Researcher: An aspartate flanked by glutamates sits on a helix of the target, Listeria RecX, where a nanobody is modelled to bind.

The target sequence is: MKITAITAQQKNKERYNIFVDENYLFSVDEAVLVKFQLKKNKSLTNEEIDEIVEADEIRKGLNRAIQFLARRVRSEKEVRDYLKKQEISEVHISTVIQKLADMNYLDDAEFAKLYIKRK

The starting nanobody is: QVQLVESGGGLVQAGGTLKLSCAASGSISSMKELAWYRQAPGKQRELVASITRFGRTYYADSVKGRFTISKDNAENTLYLRMNSLKPEDTAVYYCKAIEATPDSRYAYWGQGTQVTVSS

Structure prediction before any mutation:
């Protein structure tokens, strides 16, 4: 399968629509476009397409969760519930949560400590 | 737009097997993702299994090794084969399809089919 066109979305200019064999197939943000070196005439396998779409879903979930956490301290449960409302699939939510934990965005002991001090 | 109709539910003894079907009124080959969800009485709806456009699968930990998601693009049908059923699997099972266009995502849900597992 071959990329035949890449077009920027009108309402979200950091996202791109990928056309494969002249049909719309998926959209990705710019970071995913760069990571997978997506360009016109690049050939993709079915497995690569599924991998790219998964990477975009995880990155979208991460970005939304980080913005959610920037507004105030949140528990892991609050972040999971938020991602469900953002229609991030439950499979990808667990991956997003693990990545946030690895980046030290989720510390339930620190959350409890900060919550108590606010009272 | 796309209608989804589940079938194959019913009453079954623990340890038994059921195969659920979800017939789509349109093509499923272009769907970004197809999934089975379930909702037990008094619980939140949860993801059971999903399958991507090109066949990458995901399973909830509670069903891994017992349930198999599959699809038949030619028949426009999604399947869930459920082996080694437990009373905890008792729920209404819902089919979900996600269609992505260049500008939007649409989710379609079936009306559900009851699965009851008796001890």
């Amino acid at each position: 399968m071959k990329i035949t066109a890449i077009t920027a979305q009108q309402k979200n200019k950091e996202r791109y629509n990928i056309f494969v064999d002249e049909n719309y197939l998926f959209s990705v943000d710019e970071a995913v476009l760069v990571k997978f070196q997506l360009k016109k005439n690049k050939s993709l396998t079915n497995e690569e397409i599924d991998e790219i779409v998964e990477a975009d879903e995880i990155r979208k979930g991460l970005n939304r969760a980080i913005q959610f956490l920037a507004r105030r301290v949140r528990s892991e449960k609050e972040v999971r519930d938020y991602l469900k409302k953002q229609e991030i699939s439950e499979v990808h939510i667990s991956t997003v949560i693990q990545k946030l934990a690895d980046m030290n965005y989720l510390d339930d002991a620190e959350f409890a400590k900060l919550y108590i001090k606010r009272k | 737009q796309v209608q989804l109709v589940e079938s194959g539910g019913g009453l079954v003894q623990a340890g038994g097997t059921l195969k659920l079907s979800c017939a789509a009124s349109g093509s499923i080959s272009s769907m970004k993702e197809l999934a089975w969800y379930r909702q037990a009485p008094g619980k939140q709806r949860e993801l059971v299994a999903s399958i991507t456009r090109f066949g990458r699968t995901y399973y909830a930990d509670s069903v891994k090794g017992r349930f198999t998601i599959s699809k038949d693009n030619a028949e426009n049908t999604l399947y869930l084969r459920m082996n080694s059923l437990k009373p905890e699997d008792t729920a209404v099972y819902y089919c979900k399809a996600i269609e992505a266009t260049p500008d939007s995502r649409y989710a379609y849900w079936g009306q559900g089919t009851q699965v009851t597992v008796s001890s």

How do they meet?

Modeller: Numbering each chain sequentially, that aspartate is the target's D50. The nanobody's CDR2 lies against it, while CDR3 reaches the target's Y24 and the framework meets its E90 and V91. All structures and binding effects here are computed, not measured. Each mutant is built on the best design so far and compared with it.

Researcher: The nanobody's P102, in CDR3, rests on the target's Y24 and hydrogen-bonds through the backbone to Q9. After P102L, does predicted binding go down?

Modeller: Yes, it goes down. Leucine lies against the target's N17 and Y24, but the Q9 bond disappears. Proline's rigid ring may help hold the loop in shape.

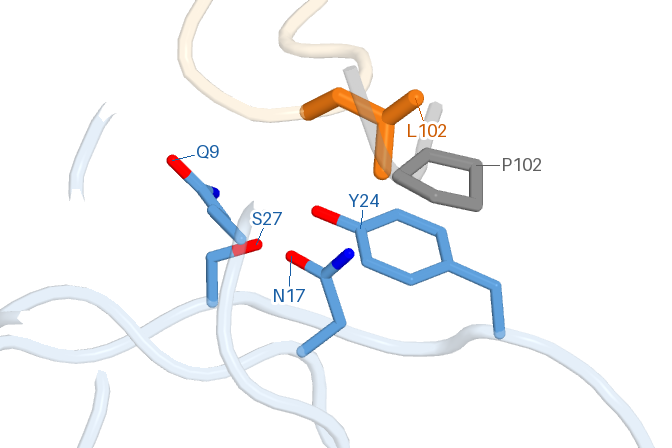
P102L near the target's Q9, N17 and Y24, with the old side chain gray, the new one orange and target residues blue. In every panel, a dashed line is a polar contact in that particular model; the text counts only contacts that most of the models share.

Researcher: F54, in CDR2, nestles among the target's M1, N46, I49 and D50. With F54E, is the nanobody predicted to be less sticky?

Modeller: Yes, far less, and it has no reliable pose. Glutamate probably suits this spot poorly, putting a negative charge beside D50 and the greasy M1 and I49.

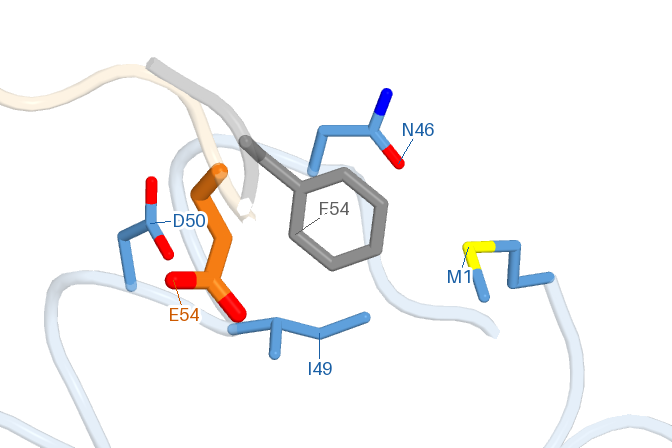
F54E laid onto the earlier design's pose, with the target's M1, N46, I49 and D50.

Researcher: Y58, also in CDR2, hydrogen-bonds to the target's E54 and leans on V91 and H92. Does Y58M raise, lower or preserve predicted binding?

Modeller: It lowers it. Methionine still meets V91 and H92, but it has no hydroxyl to offer E54, a likely part of the cost.

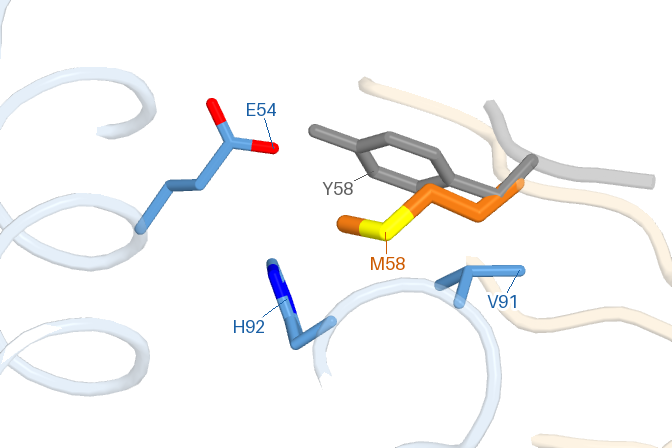
Y58M with the target's E54, V91 and H92.

Researcher: R105, in CDR3, forms a salt bridge with the target's E57 and lies close to K60. Does computed binding fall after R105L?

Modeller: No, it rises, and this becomes the best design so far. Leucine only grazes K60. Removing a positive charge beside that lysine seems to outweigh losing the salt bridge, and the nanobody's K32 already pairs with E57.

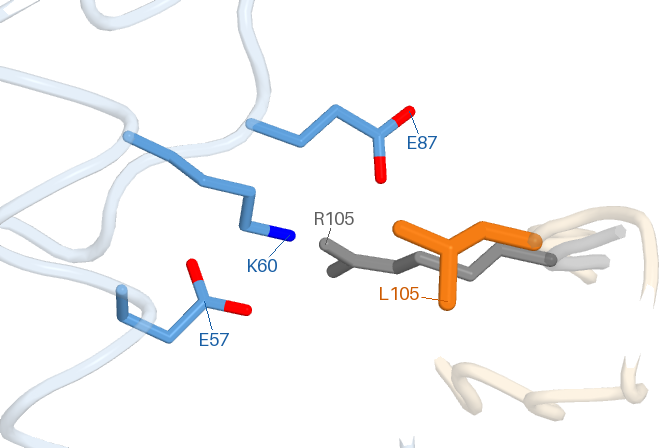
R105L with the target's E57, K60 and E87.

Researcher: With L105 in place, F54 still sits against the target's M1, N46, I49 and D50. Is the F54L mutant expected to be less sticky?

Modeller: Yes, much less. Leucine misses M1 and the pose shifts. Contacts form elsewhere, but the nanobody loses its hydrogen bonds from T52 to D50 and from R53 to the L25 backbone. Being hydrophobic is apparently not enough, and the broad ring may seat the whole loop.

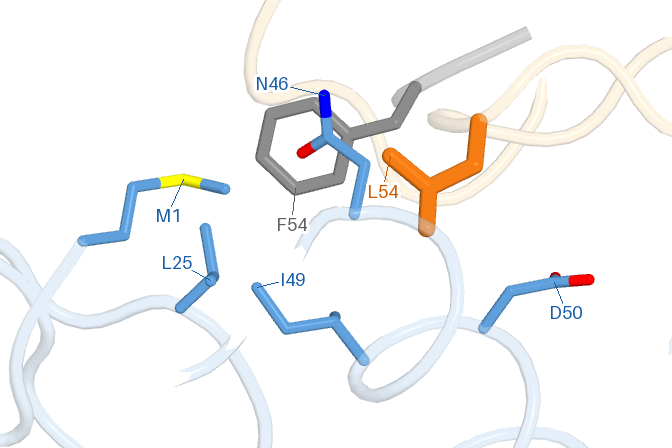
F54L with the target's M1, L25, N46, I49 and D50.

Researcher: P102 now has backbone hydrogen bonds to the target's Q9 and N17, and rests on Y24. Does P102F strengthen, weaken or preserve modelled binding?

Modeller: It weakens it greatly. Phenylalanine keeps the Q9 bond and touches N17 and Y24, but the N17 bond goes. As with leucine, a larger side chain seems a poor substitute for proline's constrained backbone.

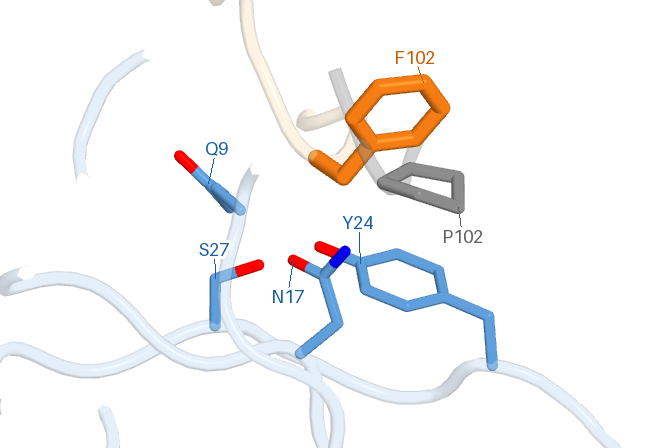
P102F with the target's Q9, N17 and Y24.

Researcher: I98, in CDR3, has no consistent contact with the target at this stage. After I98L, does predicted binding drop?

Modeller: Yes, it drops. Leucine makes no lasting contact either, so the contacts do not explain the loss.

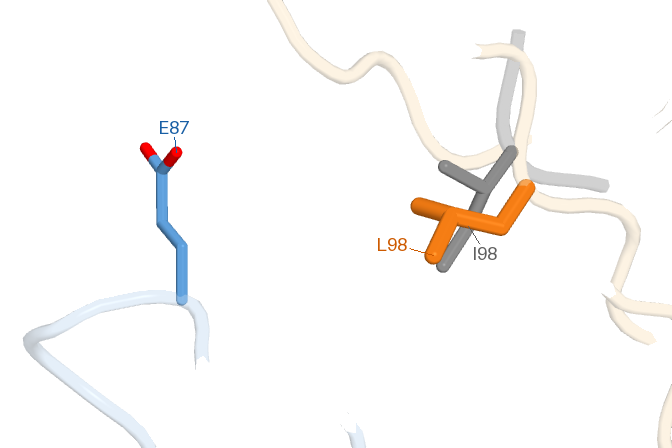
I98L with the target's E87.

Researcher: S50, in the nanobody's CDR2, also lacks a regular partner on the target. Does S50A make it less sticky in the predictions?

Modeller: No, stickier, so A50 joins L105 in the best design so far. Alanine just brushes the target's V91. A small nonpolar group plausibly suits that valine better than a hydroxyl, which is costly to shield from water without a partner.

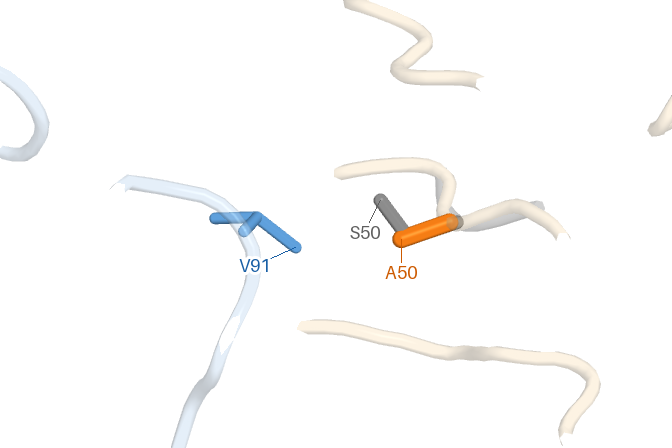
S50A with the target's V91.

Researcher: Y58 still bonds to the target's E54 and lies on V91 and H92. Does Y58S raise, lower or maintain expected binding?

Modeller: It lowers it sharply. Serine keeps only V91, and the pose moves. The nanobody's E33 rearranges against S89 and E90, while its framework residues Y37 and L47 lose E90 and V91, respectively. Serine's hydroxyl is presumably on too short a side chain to reach E54.

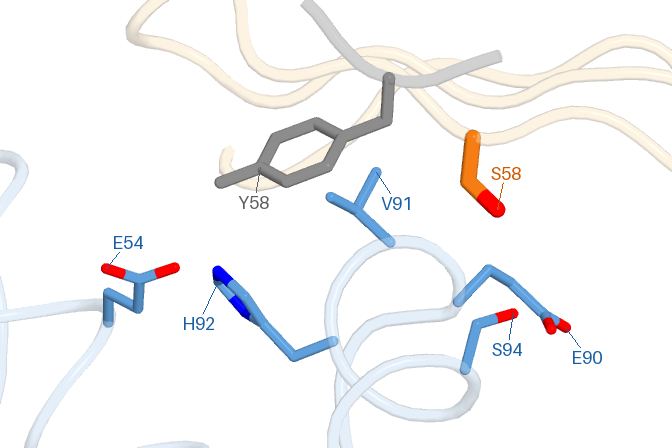
Y58S with the target's E54, E90, V91 and H92.

Researcher: E33, in CDR1, hydrogen-bonds to the target's S89 and sits near the similarly charged E57. Does modelled binding go down with E33L?

Modeller: Yes, it does. Leucine removes the like charge, but gives up the S89 bond and hardly reaches V91. Here the hydrogen bond appears to be worth more than relief from repulsion.

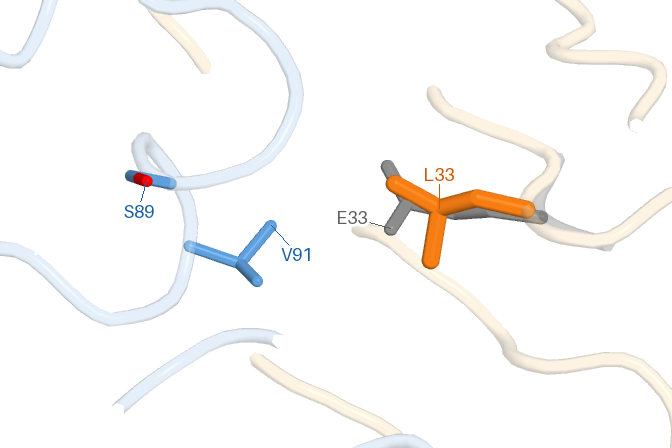
E33L with the target's S89 and V91.

Researcher: The nanobody's A50 lightly touches the target's V91. Is A50N predicted to be less sticky?

Modeller: Yes, less sticky. Asparagine presses more fully on V91, but the nanobody's Y37 loses its contact with E90. Taken with the serine result, this suggests that the position prefers something small and nonpolar.

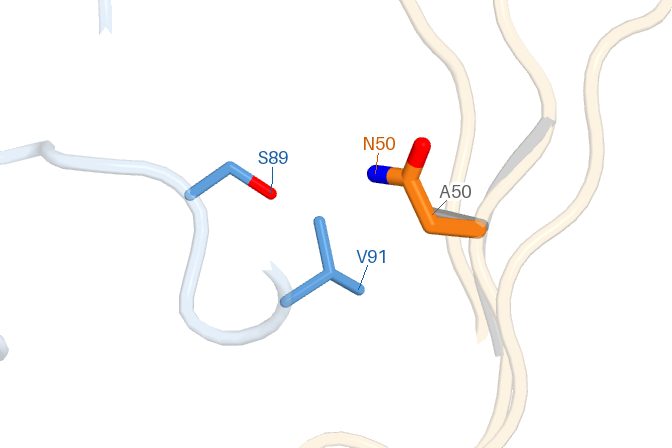
A50N with the target's S89 and V91.

Researcher: T52, in CDR2, hydrogen-bonds to the target's D50. Does T52A increase, decrease or preserve computed binding?

Modeller: It increases it, and A52 is carried forward with A50 and L105. Alanine rests against D50, and the backbone of the nanobody's F54, G55 and R56 now hydrogen-bonds to that aspartate. Removing threonine may let the turn cradle the carboxylate with its backbone amides, a common way for proteins to hold a negative charge.

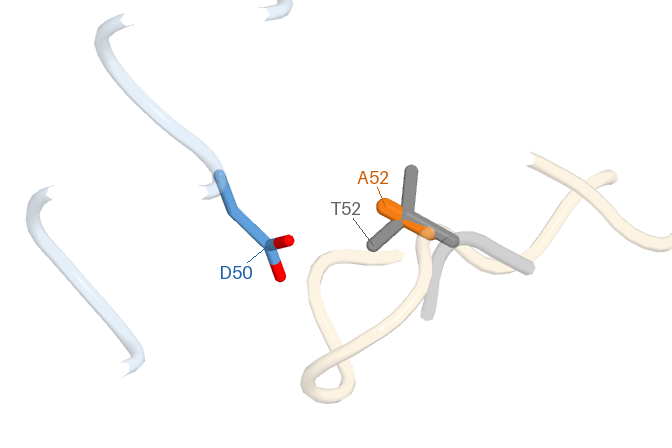
T52A with the target's D50.

Researcher: In this design Y58 both bonds to and lies against the target's E54, as well as touching V91 and H92. After Y58L, does predicted binding fall?

Modeller: Yes, a long way. Leucine retains only V91, and the nanobody's R56 comes off E51. A branched hydrocarbon seems unable to span the site as tyrosine does, and it cannot hydrogen-bond to E54.

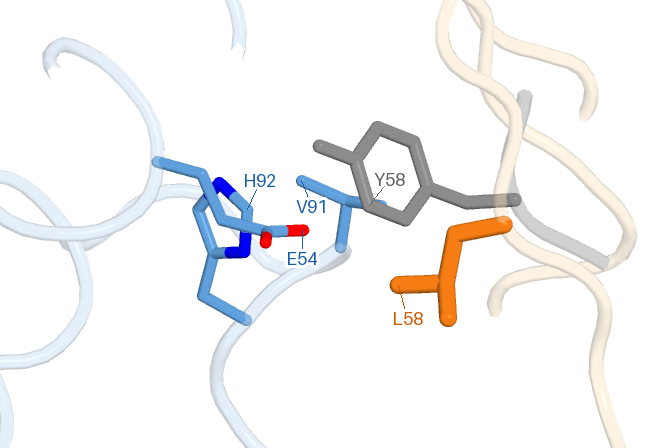
Y58L with the target's E54, V91 and H92.

Researcher: Y58G removes the side chain that meets the target's E54, V91 and H92 altogether. Is that mutant expected to be less sticky?

Modeller: Yes. Glycine scarcely touches V91, while the nanobody's K32 and R56 lose their packing against E57 and E51, respectively. All these replacements for Y58 forfeit the E54 bond, which probably matters, but the contacts do not explain why glycine costs less than leucine.

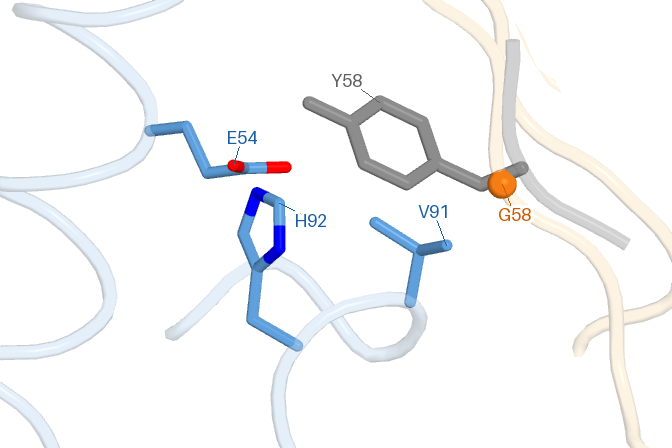
Y58G with the target's E54, V91 and H92.

Researcher: The nanobody's A52 rests on the target's D50. Does A52Y raise, lower or preserve predicted binding?

Modeller: It roughly preserves it, and A52 stays. Tyrosine spreads over the target's D50, V53 and E54 and hydrogen-bonds to H92. However, the nanobody's R53 loses its bond to the L25 backbone, and R56 leaves E51. Gains and losses may cancel, so there seems to be room for a large side chain without a net benefit.

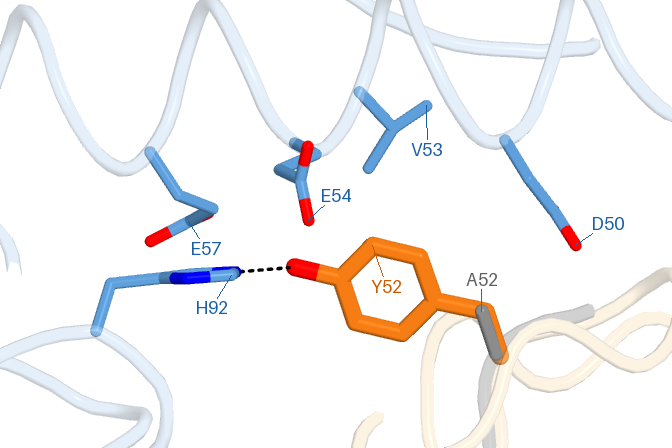
A52Y with the target's D50, V53, E54 and H92.

Researcher: A100, in CDR3, just skims the target's Y24. Does computed binding go down after A100G?

Modeller: No, it stays about level, and alanine is kept. Glycine skims Y24 too, so the methyl group probably contributes little.

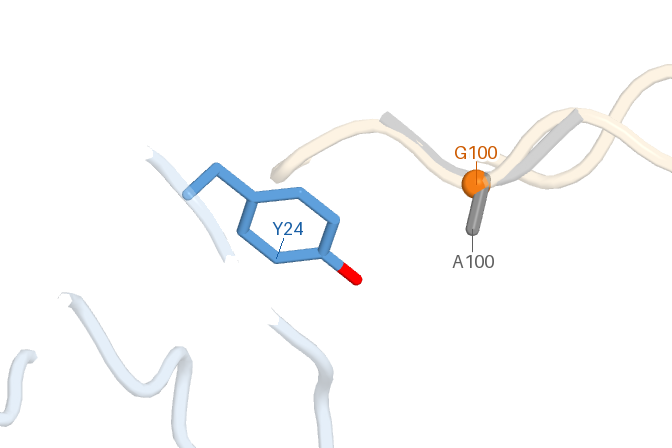
A100G with the target's Y24.

Researcher: Next door, T101 makes a backbone hydrogen bond to the target's Y24. With T101E, is the modelled nanobody less sticky?

Modeller: Yes, less sticky. Glutamate has only a glancing contact with Y24, and both that hydrogen bond and the one from the nanobody's P102 to N17 vanish. Since those are backbone bonds, the swap may be altering how the loop sits.

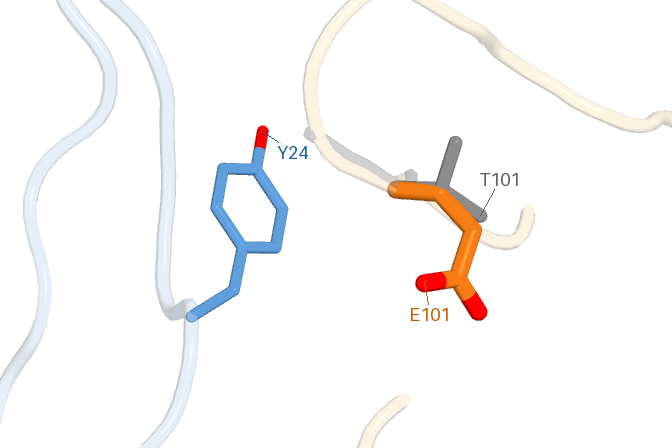
T101E with the target's Y24.

Researcher: A100 still makes its light contact with the target's Y24. Does A100V raise, lower or preserve expected binding?

Modeller: It lowers it. Valine gains no closer contact with Y24, and the backbone bond from the nanobody's P102 to N17 is lost. Since glycine is tolerated, valine's branched bulk may be what disturbs the loop.

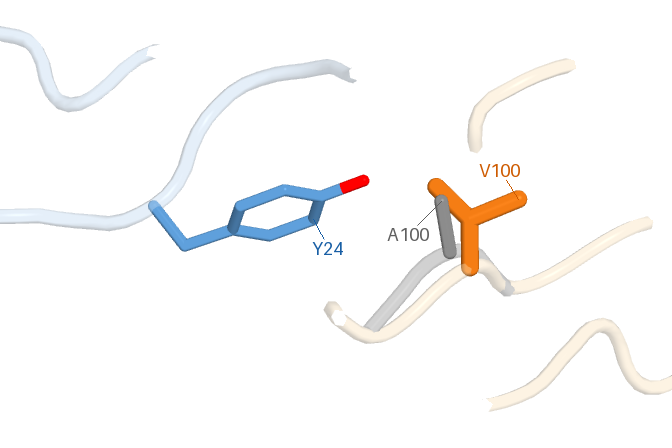
A100V with the target's Y24.

Researcher: Y106, in CDR3, makes faint contact with the target's I88. After Y106S, does predicted binding decline?

Modeller: No, it is about the same, and the swap is not adopted. Serine has no persistent target contact, which suggests that this tyrosine adds little to the interface.

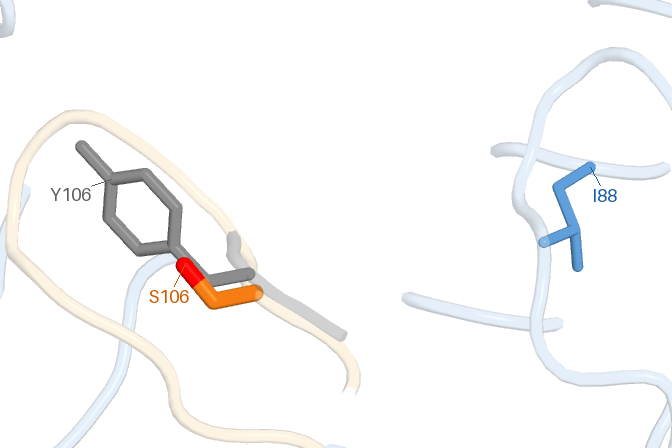
Y106S with the target's I88.

Researcher: Which design comes out best overall?

Modeller: It is S50A/T52A/R105L, predicted to bind far better than the starting nanobody, with a confidently modelled interface. In this complex, the nanobody's I98, L105 and A107 gather against the target's I88.

Its sequence is: QVQLVESGGGLVQAGGTLKLSCAASGSISSMKELAWYRQAPGKQRELVAAIARFGRTYYADSVKGRFTISKDNAENTLYLRMNSLKPEDTAVYYCKAIEATPDSLYAYWGQGTQVTVSS

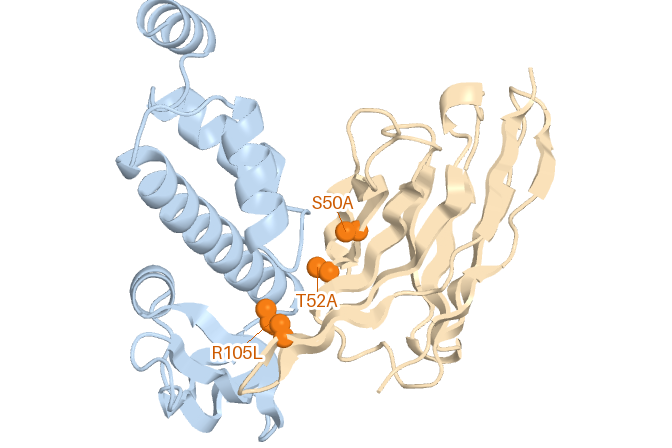
The whole final complex, with the target pale blue, the nanobody pale orange and the side chains that differ from the start as orange spheres.

Researcher: So what does this target want from a binder?

Modeller: The predictions favor an interface carried by the nanobody's CDR2 aromatics. F54 supplies a broad hydrophobic ring for the target's M1, N46, I49 and D50. Y58 combines a ring for V91 and H92 with a hydroxyl for E54. Every replacement tried at either position lowers predicted binding.

Around them, the predictions favor alanine over threonine at the nanobody's position 52, with the CDR2 backbone holding the target's D50, though tyrosine does about as well. Position 50 does best as a small nonpolar residue beside V91. The nanobody's K32 and R56 pair with the acidic E57 and E54 in the model, although neither is tested by a swap, and E33 is worth keeping for its bond to S89.

In CDR3, the predictions favor keeping I98, T101 and P102, the latter two making backbone bonds around the target's Q9, N17 and Y24. Position 100 should stay small, position 105 prefers leucine to arginine, and position 106 tolerates serine. They argue against a negative charge in place of F54, a positive charge beside the target's K60, and swaps that add side-chain contact at the expense of the loops' backbone hydrogen bonds.